The target is a C2 domain-containing protein from the rotifer Rotaria magnacalcarata. C2 domains are compact β-sandwiches, many of which are known for binding membranes. The chain studied here may be only one domain of the full protein.

Target sequence: MILTILFFFRKSTHGINIGQVEIEAAYWPSRQQLSLTIVRVNHLQSERLLIAPETYIEIVFQSPFDIYETKRTKVADRSFNPRFDEEFIFQIPETITFSDTTTDLIFLEKSSLHHHPVVLGVLTLSKHTDWFPVRKFWTDVAENPGIKLKDRFLFEGSIYD

The binder is a 68-residue minibinder built mainly from two helices.

Starting binder sequence: MSSESDVVELVKEFLRRRNRRYASFERQEELARGSNNREQQRLLARAKRRMEEQDRRDRRALARALRQ

Here is the predicted structure of the unmutated complex.
């Protein structure tokens, strides 16, 4: 049990910051596509992480009712500031309005000491989230088709206290 | 099923359940916005408390499952 600390932050109440993910997103209605680029995570920090981890991000594109696609980045080399620079294209079902979609990012550590990954944090890109900056970002992507919008967001850390 | 798959799937299901609850609540809130009915506002407040309690339950269950 040396290994797994699950952190979800909402305005960190634990003094631990998992880092900021830098992303770009563009909605292309003529192609019915979302373009999402995972650029990097900056300032990965945790009391548990004494050495830099190998990390990756799992991406779940969905609605509240159906998962449409799941994709994942390559595993980044050990770094407290991993860089991914990977673009993902998601197909939006014809029956769904883009603004109703949700994209979950799951930030994971690949552990050589365990048979399973460690969840470092999560981020929900949605108009339904209770975090205004993220809600605004997803709404802006929907309302500005054909424009790549960039932003940086803290992952949610611990949700237990 | 591998332990790698198990961890990620547990988190995905937790997030999926949360996303569904928030979407459902927003729809109720939208419908209530067209009304200044005190009864509808009371029902909305109750629904919000239920949503928050279920979120707490799900977080505890996820924590327990991940400690295995």
């Amino acid at each position: 049990m040396i290994l797994t600390i699950l952190f979800f932050f909402r305005k960190s109440t634990h003094g631990i910051n998992i880092g900021q993910v830098e992303i770009e997103a563009a909605y292309w209605p003529s192609r019915q596509q979302l373009s999402l680029t995972i650029v990097r995570v900056n300032h990965l920090q945790s009391e548990r992480l004494l050495i830099a981890p190998e990390t990756y991000i799992e991406i779940v594109f969905q609605s509240p009712f159906d998962i449409y696609e799941t994709k994942r980045t390559k595993v980044a080399d050990r770094s407290f500031n991993p860089r991914f620079d990977e673009e993902f294209i998601f197909q939006i079902p014809e029956t769904i309005t883009f603004s109703d979609t949700t994209t979950d990012l799951i930030f994971l550590e690949k552990s050589s000491l365990h048979h399973h990954p460690v969840v470092l944090g999560v981020l929900t890109l949605s108009k339904h989230t209770d975090w205004f900056p993220v809600r605004k970002f997803w709404t802006d992507v929907a309302e500005n088709p054909g424009i790549k919008l960039k932003d940086r967001f803290l992952f949610e850390g611990s949700i237990y206290d | 099923m591998s332990s790698e798959s198990d961890v990620v799937e547990l988190v995905k299901e937790f997030l999926r359940r949360r996303n569904r609850r928030y979407a459902s609540f927003e729809r109720q809130e939208e419908l209530a916005r067209g009304s200044n009915n005190r009864e509808q506002q009371r029902l909305l407040a109750r629904a919000k408390r239920r949503m928050e309690e279920q979120d707490r339950r799900d977080r505890r269950a996820l924590a327990r499952a991940l400690r295995q």

The site on the target is a strand surface edged by loops. Its strands offer a greasy patch (Ile106, Leu108, Val119, Val122) set among charged residues: Glu58, Arg72 and Asp104. The loops add His115, His116 and Pro117 on one side, His128 to Asp130 on another, and the tail from Glu156 to Asp161. The binder's first helix covers most of this surface, while its second helix reaches the tail and the target's first strand. Everything that follows, both the structures and the verdicts on binding, comes from computation; nothing was measured at the bench. Each variant is compared with the baseline, the best design up to that point.

The first variant carries one change, Arg20→Met, in the binder's first helix. The predicted interaction between the target and this variant is essentially unaffected, so the baseline stays as it is. Arg20 lies against the target's Pro64; Met20 leans on neighboring Phe65 instead. Both side chains are long enough to cover this loop, which may be why the swap costs nothing. Leu62 and Leu66 of the second helix also pick up contacts with the target's Ile159 and Tyr160.

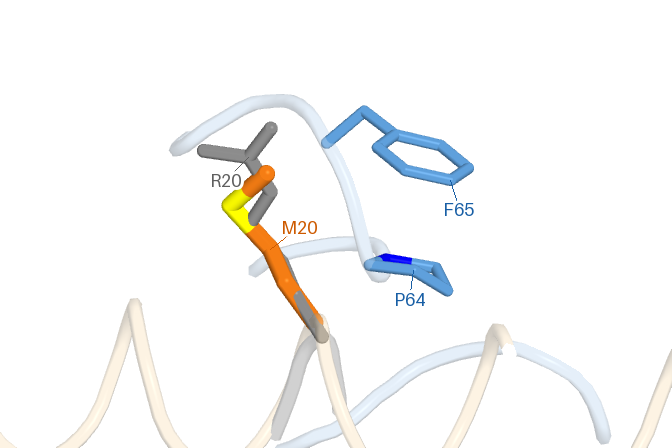
Arg20→Met beside the target's Pro64 and Phe65, with the old side chain in gray, the new one in orange and the target's residues in blue. Each close-up shows one of several predicted models, with close polar atoms joined by dashes; the discussion ignores those that don't recur across predictions.

The next variant combines Ser3→Glu, Val7→Ile, Gln40→Met and Ala63→Met. As a variant of the baseline, it is predicted to be a much weaker binder of the target, and it is set aside. Ser3 hydrogen-bonds to the backbone of the target's His115; Glu3 loses that bond and only grazes His116. Ile7 still sits on His116, as Val7 does, and residue 40 touches nothing steadily in either design. Met63 gains contact with the target's Ile159 and Tyr160, but the whole binder shifts in its modelled pose. Perhaps the bulkier residue 63 helps push it over, though four changes made together cannot show which one matters.

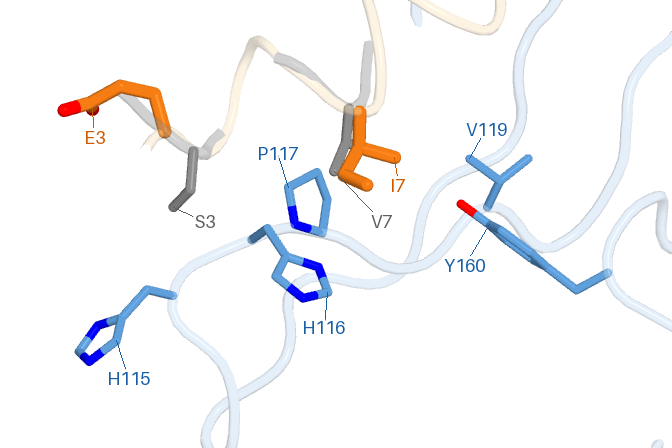
Val7→Ile and Ser3→Glu, with the target's His115, His116, Pro117, Val119 and Tyr160.

Another variant joins Val11→Tyr and Ala23→Ile in the first helix to Arg59→Leu in the second. Scoring it suggests far poorer binding to the target, and the baseline stands. Val11 fills a spot against the target's Ile106 and Val119, Ala23 nestles by Pro64 and His128, and Arg59 lies along Ile159. With the three changes, the model no longer settles on a placement it can trust, so there are no new contacts to read. A large Tyr in place of a small Val may crowd the greasy patch, but that is only a guess with three changes in play.

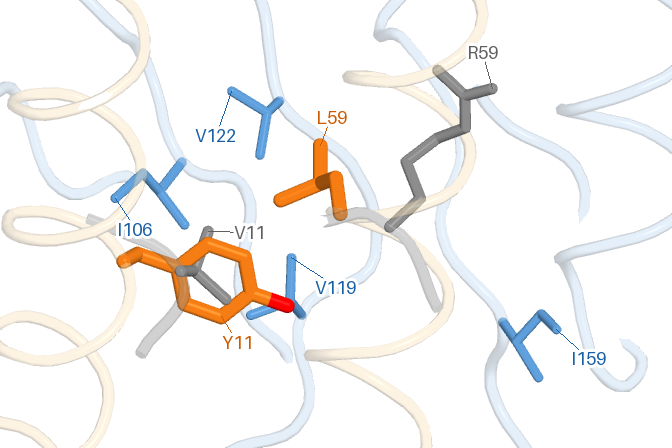
Val11→Tyr and Arg59→Leu, with the target's Ile106, Val119, Val122 and Ile159.

Now consider Glu4→Leu, Lys12→Arg, Glu26→Asp and Leu66→Ala together. Predicted binding after these changes is much worse than that of the baseline, which is kept. Glu4 forms a salt bridge with the target's Arg72 and rests on Pro117. Lys12 pairs with Glu58, and Glu26 hydrogen-bonds to His128. Leu66 touches Leu6 on the target's first strand. The variant's position on the target is too uncertain to interpret. Leu4 cannot pair with Arg72, a plausible part of the loss, but the other three changes may contribute as well.

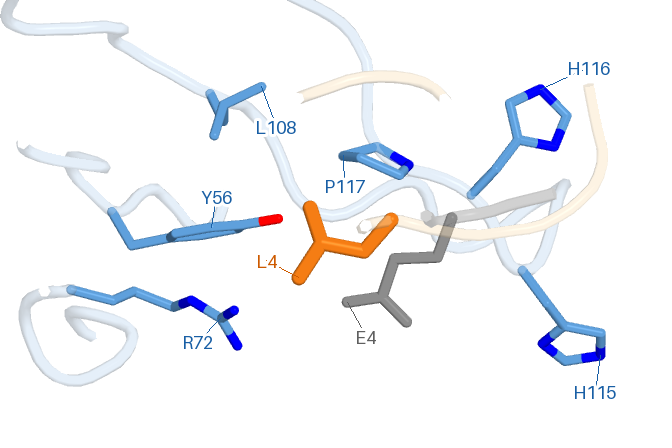
Glu4→Leu, with the target's Tyr56, Arg72, Leu108, His115, His116 and Pro117.

The following variant has four changes along the first helix: Val7→Trp, Phe14→Met, Leu15→His and Asn19→His. Benchmarked against the baseline, it is predicted to rank far lower for binding, and it is dropped. Leu15 sits in the middle of the interface, against the target's Asp104, Ile106 and Val122, while Asn19 hydrogen-bonds to Asp104. Val7 touches His116, and Phe14 has no steady partner. No dependable pose emerges for the variant. A polar His at position 15 suits a greasy patch poorly, which may explain some of the damage.

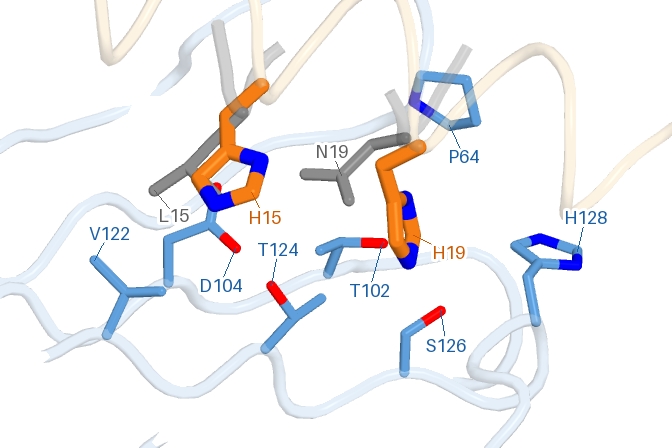
Leu15→His and Asn19→His, with the variant laid onto the earlier design's pose, beside the target's Pro64, Thr102, Asp104, Val122, Thr124, Ser126 and His128.

Next come Glu4→Ala, Leu15→Tyr, Arg18→Lys and Glu26→Arg. Together they are predicted to make binding much weaker, and the baseline does not move. Three of the four positions hold polar partners: Glu4 with the target's Arg72, Arg18 with Thr124 and Glu156, and Glu26 with His128. The fourth, Leu15, fills the greasy center. The variant's modelled placement cannot be relied on. Ala4 has no charge to offer Arg72, and this may hurt, but the blame cannot be divided among the four.

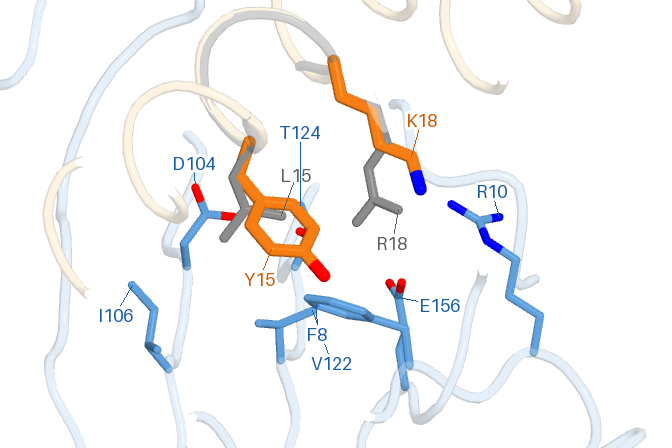
Leu15→Tyr and Arg18→Lys, with the variant laid onto the earlier design's pose, beside the target's Phe8, Arg10, Asp104, Ile106, Val122, Thr124 and Glu156.

A single change follows, Val8→Leu, in the first helix. The predicted interaction between the target and this variant benefits, and it becomes the new baseline. Val8 reaches only the target's Leu108. Leu8 touches Leu108, Ile106 and the flank of Glu58. The larger greasy side chain probably covers more of the greasy patch. The gain comes even though Lys12 gives up its hydrogen bond to Thr70.

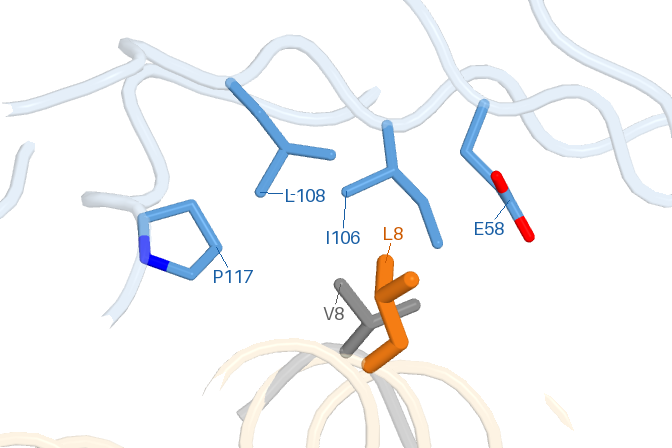
Val8→Leu, with the target's Glu58, Ile106, Leu108 and Pro117.

On this baseline, one variant brings in Phe14→Tyr, Arg20→Glu and Glu26→Ser. As a variant of the baseline, it is predicted to be an equally effective binder of the target, so it is not carried forward. Ser26 keeps both the hydrogen bond and the contact that Glu26 makes with the target's His128. Glu20 loses touch with Pro64, and Tyr14 merely brushes Ile159, while Arg59 regains contact with Ile159. A small polar residue seems able to do the work at position 26, though small gains and losses could be hidden in the combined result.

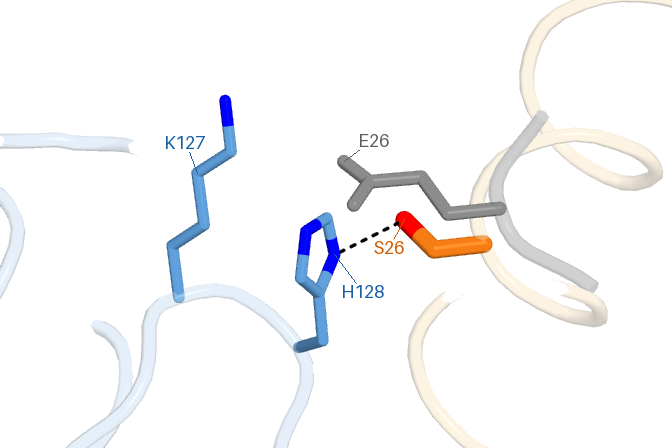
Glu26→Ser, with the target's Lys127 and His128.

Then Leu8→Val returns residue 8 to its original identity, alongside Asn19→Arg and Asn37→Asp. Scoring the variant suggests far poorer binding to the target, and Leu8 stays in the baseline. Val8 now touches only the target's Glu58, losing Ile106 and Leu108. Arg19 gains a salt bridge with Asp104, and residue 37 contacts nothing either way. Elsewhere, Lys12 loses its salt bridge with Glu58, and Arg18 its hydrogen bond to Thr124. The smaller Val likely gives up greasy contact, but the size of the drop belongs to the combination.

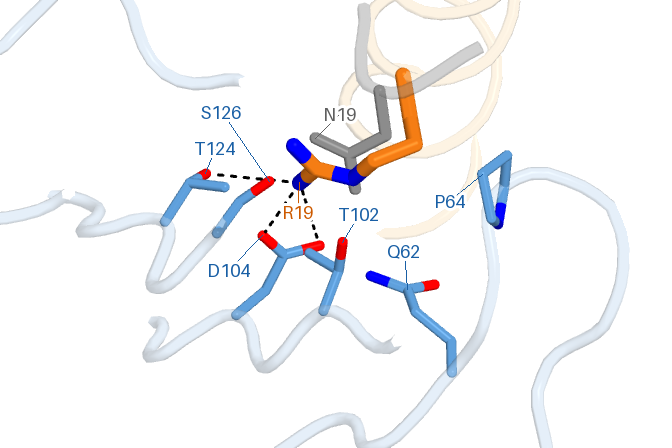
Asn19→Arg, with the target's Gln62, Pro64, Thr102, Asp104, Thr124 and Ser126.

Glu26→Ser returns in the next variant, joined by three changes in the second helix: Met51→Arg, Arg56→Glu and Arg67→Met. Predicted binding after these changes is better than that of the baseline, and all four are carried forward. Ser26 again holds the target's His128. Met51 has no steady contact, whereas Arg51 forms a salt bridge with Asp130. Residue 56 touches nothing before or after, and Met67 loses only a faint brush with Tyr160 and Asp161. The new pairing of opposite charges at Asp130 is a likely contributor, but no variant tests it alone.

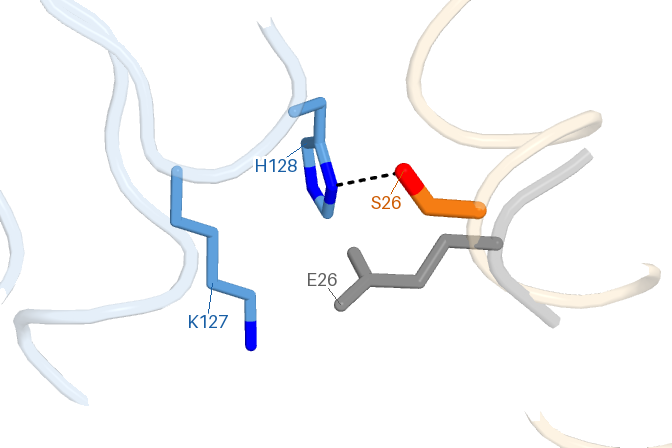
Glu26→Ser, with the target's Lys127 and His128.

Now take Phe14→Trp, Arg18→Gln and Ala63→Ile together. Benchmarked against the baseline, this variant is predicted to rank far lower for binding, and it is rejected. Trp14 does find new contacts with the target's Phe8 and Val122, and Ile63 grazes Ile5 and Phe8. Against that, Arg18 is bonded to Thr124 and paired with Glu156, while Gln18 barely meets Thr124. An uncharged Gln cannot form the salt bridge with Glu156, which may outweigh the added greasy contact.

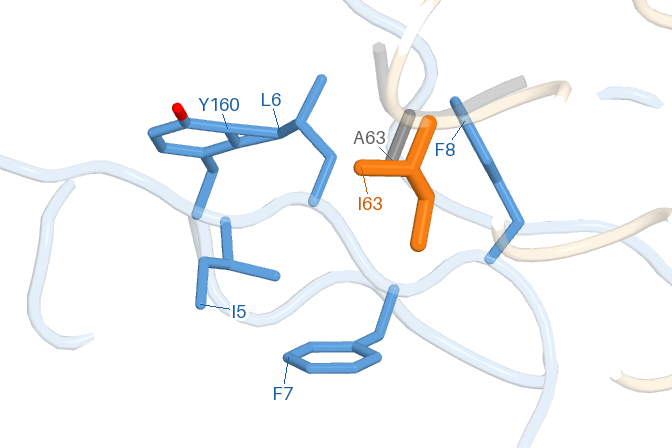
Ala63→Ile, with the target's Ile5, Leu6, Phe7, Phe8 and Tyr160.

Another set of four follows: Glu4→Gln, Leu15→Lys, Arg16→Glu and Ala23→Tyr. They are predicted to make binding much weaker, and none is kept. In the baseline, Glu4 hydrogen-bonds to the target's Tyr56 as well as pairing with Arg72. Leu15 fills the center, Ala23 touches His128, and Arg16 makes only faint contacts. The model finds no pose worth reading for the variant. Lys15 would place a charge where the baseline has a greasy side chain against Ile106 and Val122, a reasonable suspect among the four.

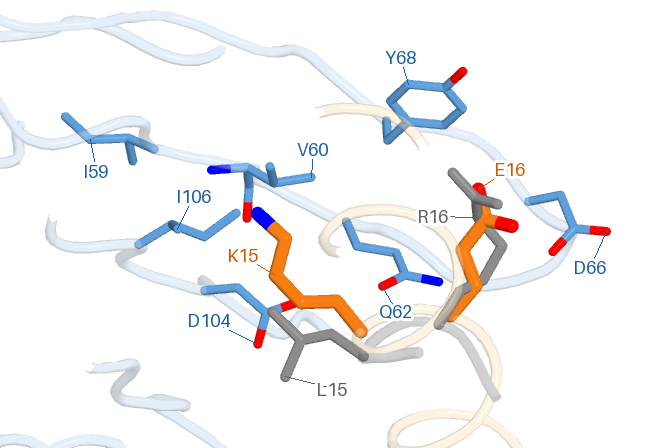
Leu15→Lys and Arg16→Glu, with the variant laid onto the earlier design's pose, beside the target's Ile59, Val60, Gln62, Asp66, Tyr68, Asp104 and Ile106.

Ala63→Pro, in the second helix, is tested alone. The predicted interaction between the target and this variant suffers, and Ala63 remains. Ala63 has no steady contact in this baseline, and Pro63 only skims the target's Leu6. The contacts say little about the loss, beyond Val7 letting go of Pro117. Since Pro fits poorly inside a helix, the cost may lie in the binder's own shape.

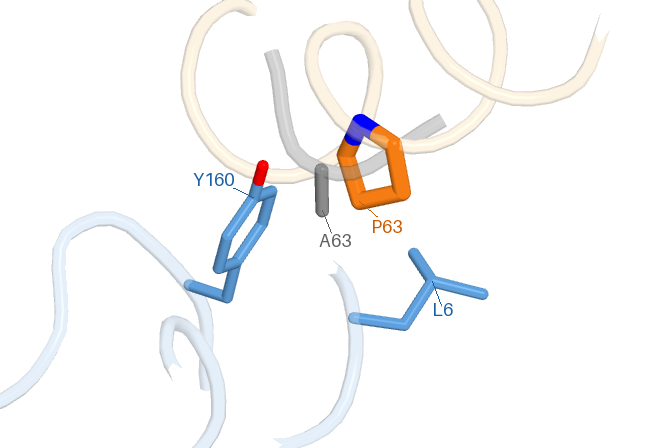
Ala63→Pro, with the target's Leu6 and Tyr160.

Leu15→Val is also a lone change. As a variant of the baseline, it is predicted to be a weaker binder of the target, and Leu15 stays. Leu15 spans the target's Asp104, Ile106 and Val122; Val15 keeps only Asp104. The shorter side chain probably leaves part of the greasy patch uncovered.

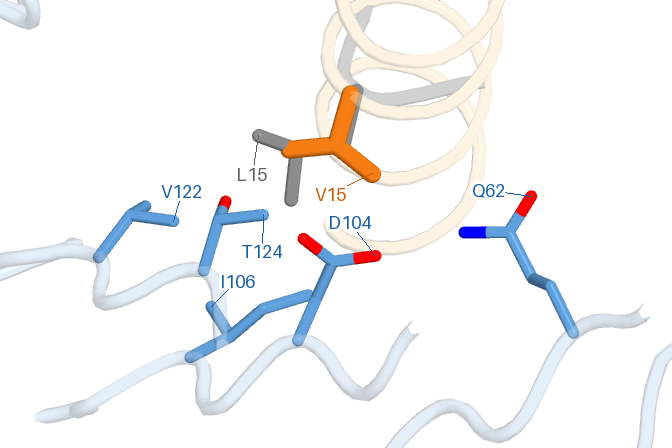
Leu15→Val, with the target's Gln62, Asp104, Ile106, Val122 and Thr124.

Arg18→Glu, again on its own, reverses a charge. Scoring it suggests far poorer binding to the target, so Arg18 is retained. Arg18 hydrogen-bonds to the target's Thr124 and forms a salt bridge with Glu156. The variant has no reliable pose, but Glu18 would set negative against negative at Glu156, and repulsion there is a likely reason for the loss.

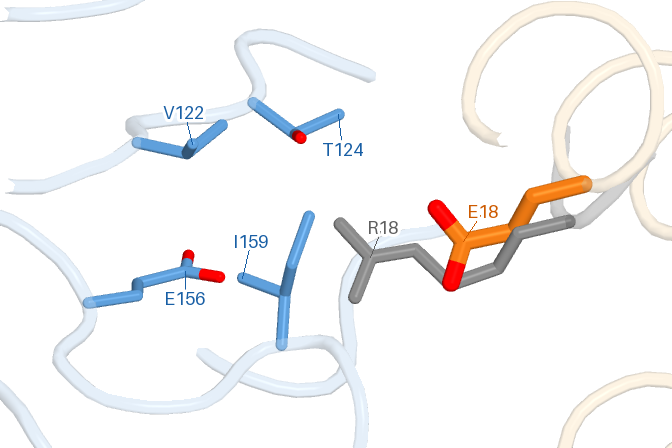
Arg18→Glu, with the target's Val122, Thr124, Glu156 and Ile159.

One more variant combines Ser2→Leu, Tyr22→Gln and Arg27→Glu. Predicted binding after these changes is better than that of the baseline, and all three are adopted. Ser2 has no steady contact, while Leu2 lies against the target's His116. Gln22 keeps the contact with His128 that Tyr22 makes, and residue 27 touches nothing in either design. Arg20 returns to Pro64, and Arg59 hydrogen-bonds to the backbone of Ile159. The added contact from Leu2 may help, but the three changes are not separated.

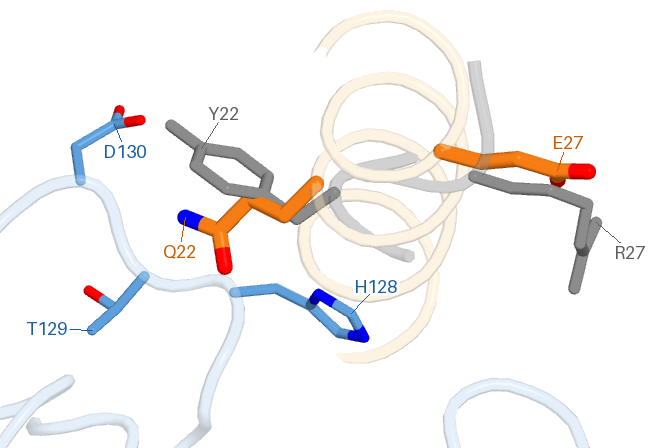
Tyr22→Gln and Arg27→Glu, with the target's His128, Thr129 and Asp130.

This last variant is the best design overall, and it is predicted to bind far better than the starting binder. It differs from the start by Ser2→Leu, Val8→Leu, Tyr22→Gln, Glu26→Ser, Arg27→Glu, Met51→Arg, Arg56→Glu and Arg67→Met.

Final binder sequence: MLSESDVLELVKEFLRRRNRRQASFSEQEELARGSNNREQQRLLARAKRRREEQDERDRRALARALMQ

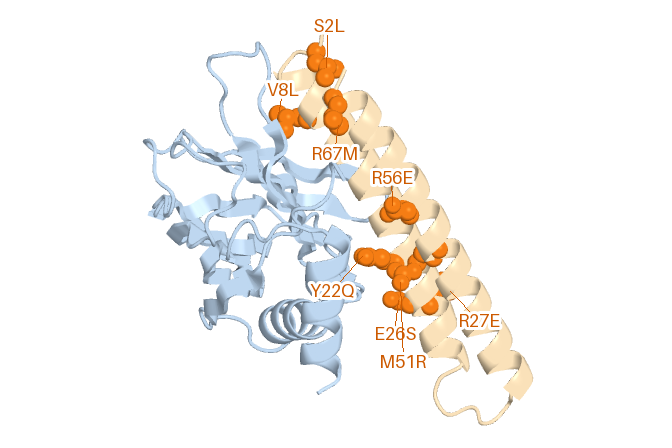
The whole final complex, with the target in pale blue, the binder in pale orange and the side chains that differ from the start shown as orange spheres.

What, then, does this target want from a binder? The predictions favor a first helix with a greasy stripe and charged flanks. Leu is the best residue seen at positions 8 and 15, where it covers the target's Ile106 and its neighbors. Val is predicted to be worse at 15 when tested alone, and Val8→Leu is a gain by itself. His, Tyr and Lys at 15 appear only in combinations that fail. Val11 belongs to the same stripe, and its one replacement, Tyr, also comes in a failed combination.

Around the stripe, charge should match charge. Arg18 faces the target's Glu156, and reversing its sign is heavily penalized even as a lone change. Glu4 opposite Arg72 and Lys12 opposite Glu58 look similarly valuable, though their replacements were never tested alone. Asn19 holds Asp104 by a hydrogen bond, and Arg there, despite gaining a salt bridge, comes in a losing combination. Near His128, a small polar Ser at 26 serves well and Gln is accepted at 22. Position 20 appears tolerant.

On the second helix, Arg51 near Asp130 and Arg59 by the tail are worth keeping, with less certainty. Ala63 is best left alone: Pro is predicted to hurt by itself, and the larger Met and Ile appear only in failed combinations. Above all, the predictions warn against polar or short side chains over the greasy center and against negative charge facing Glu156.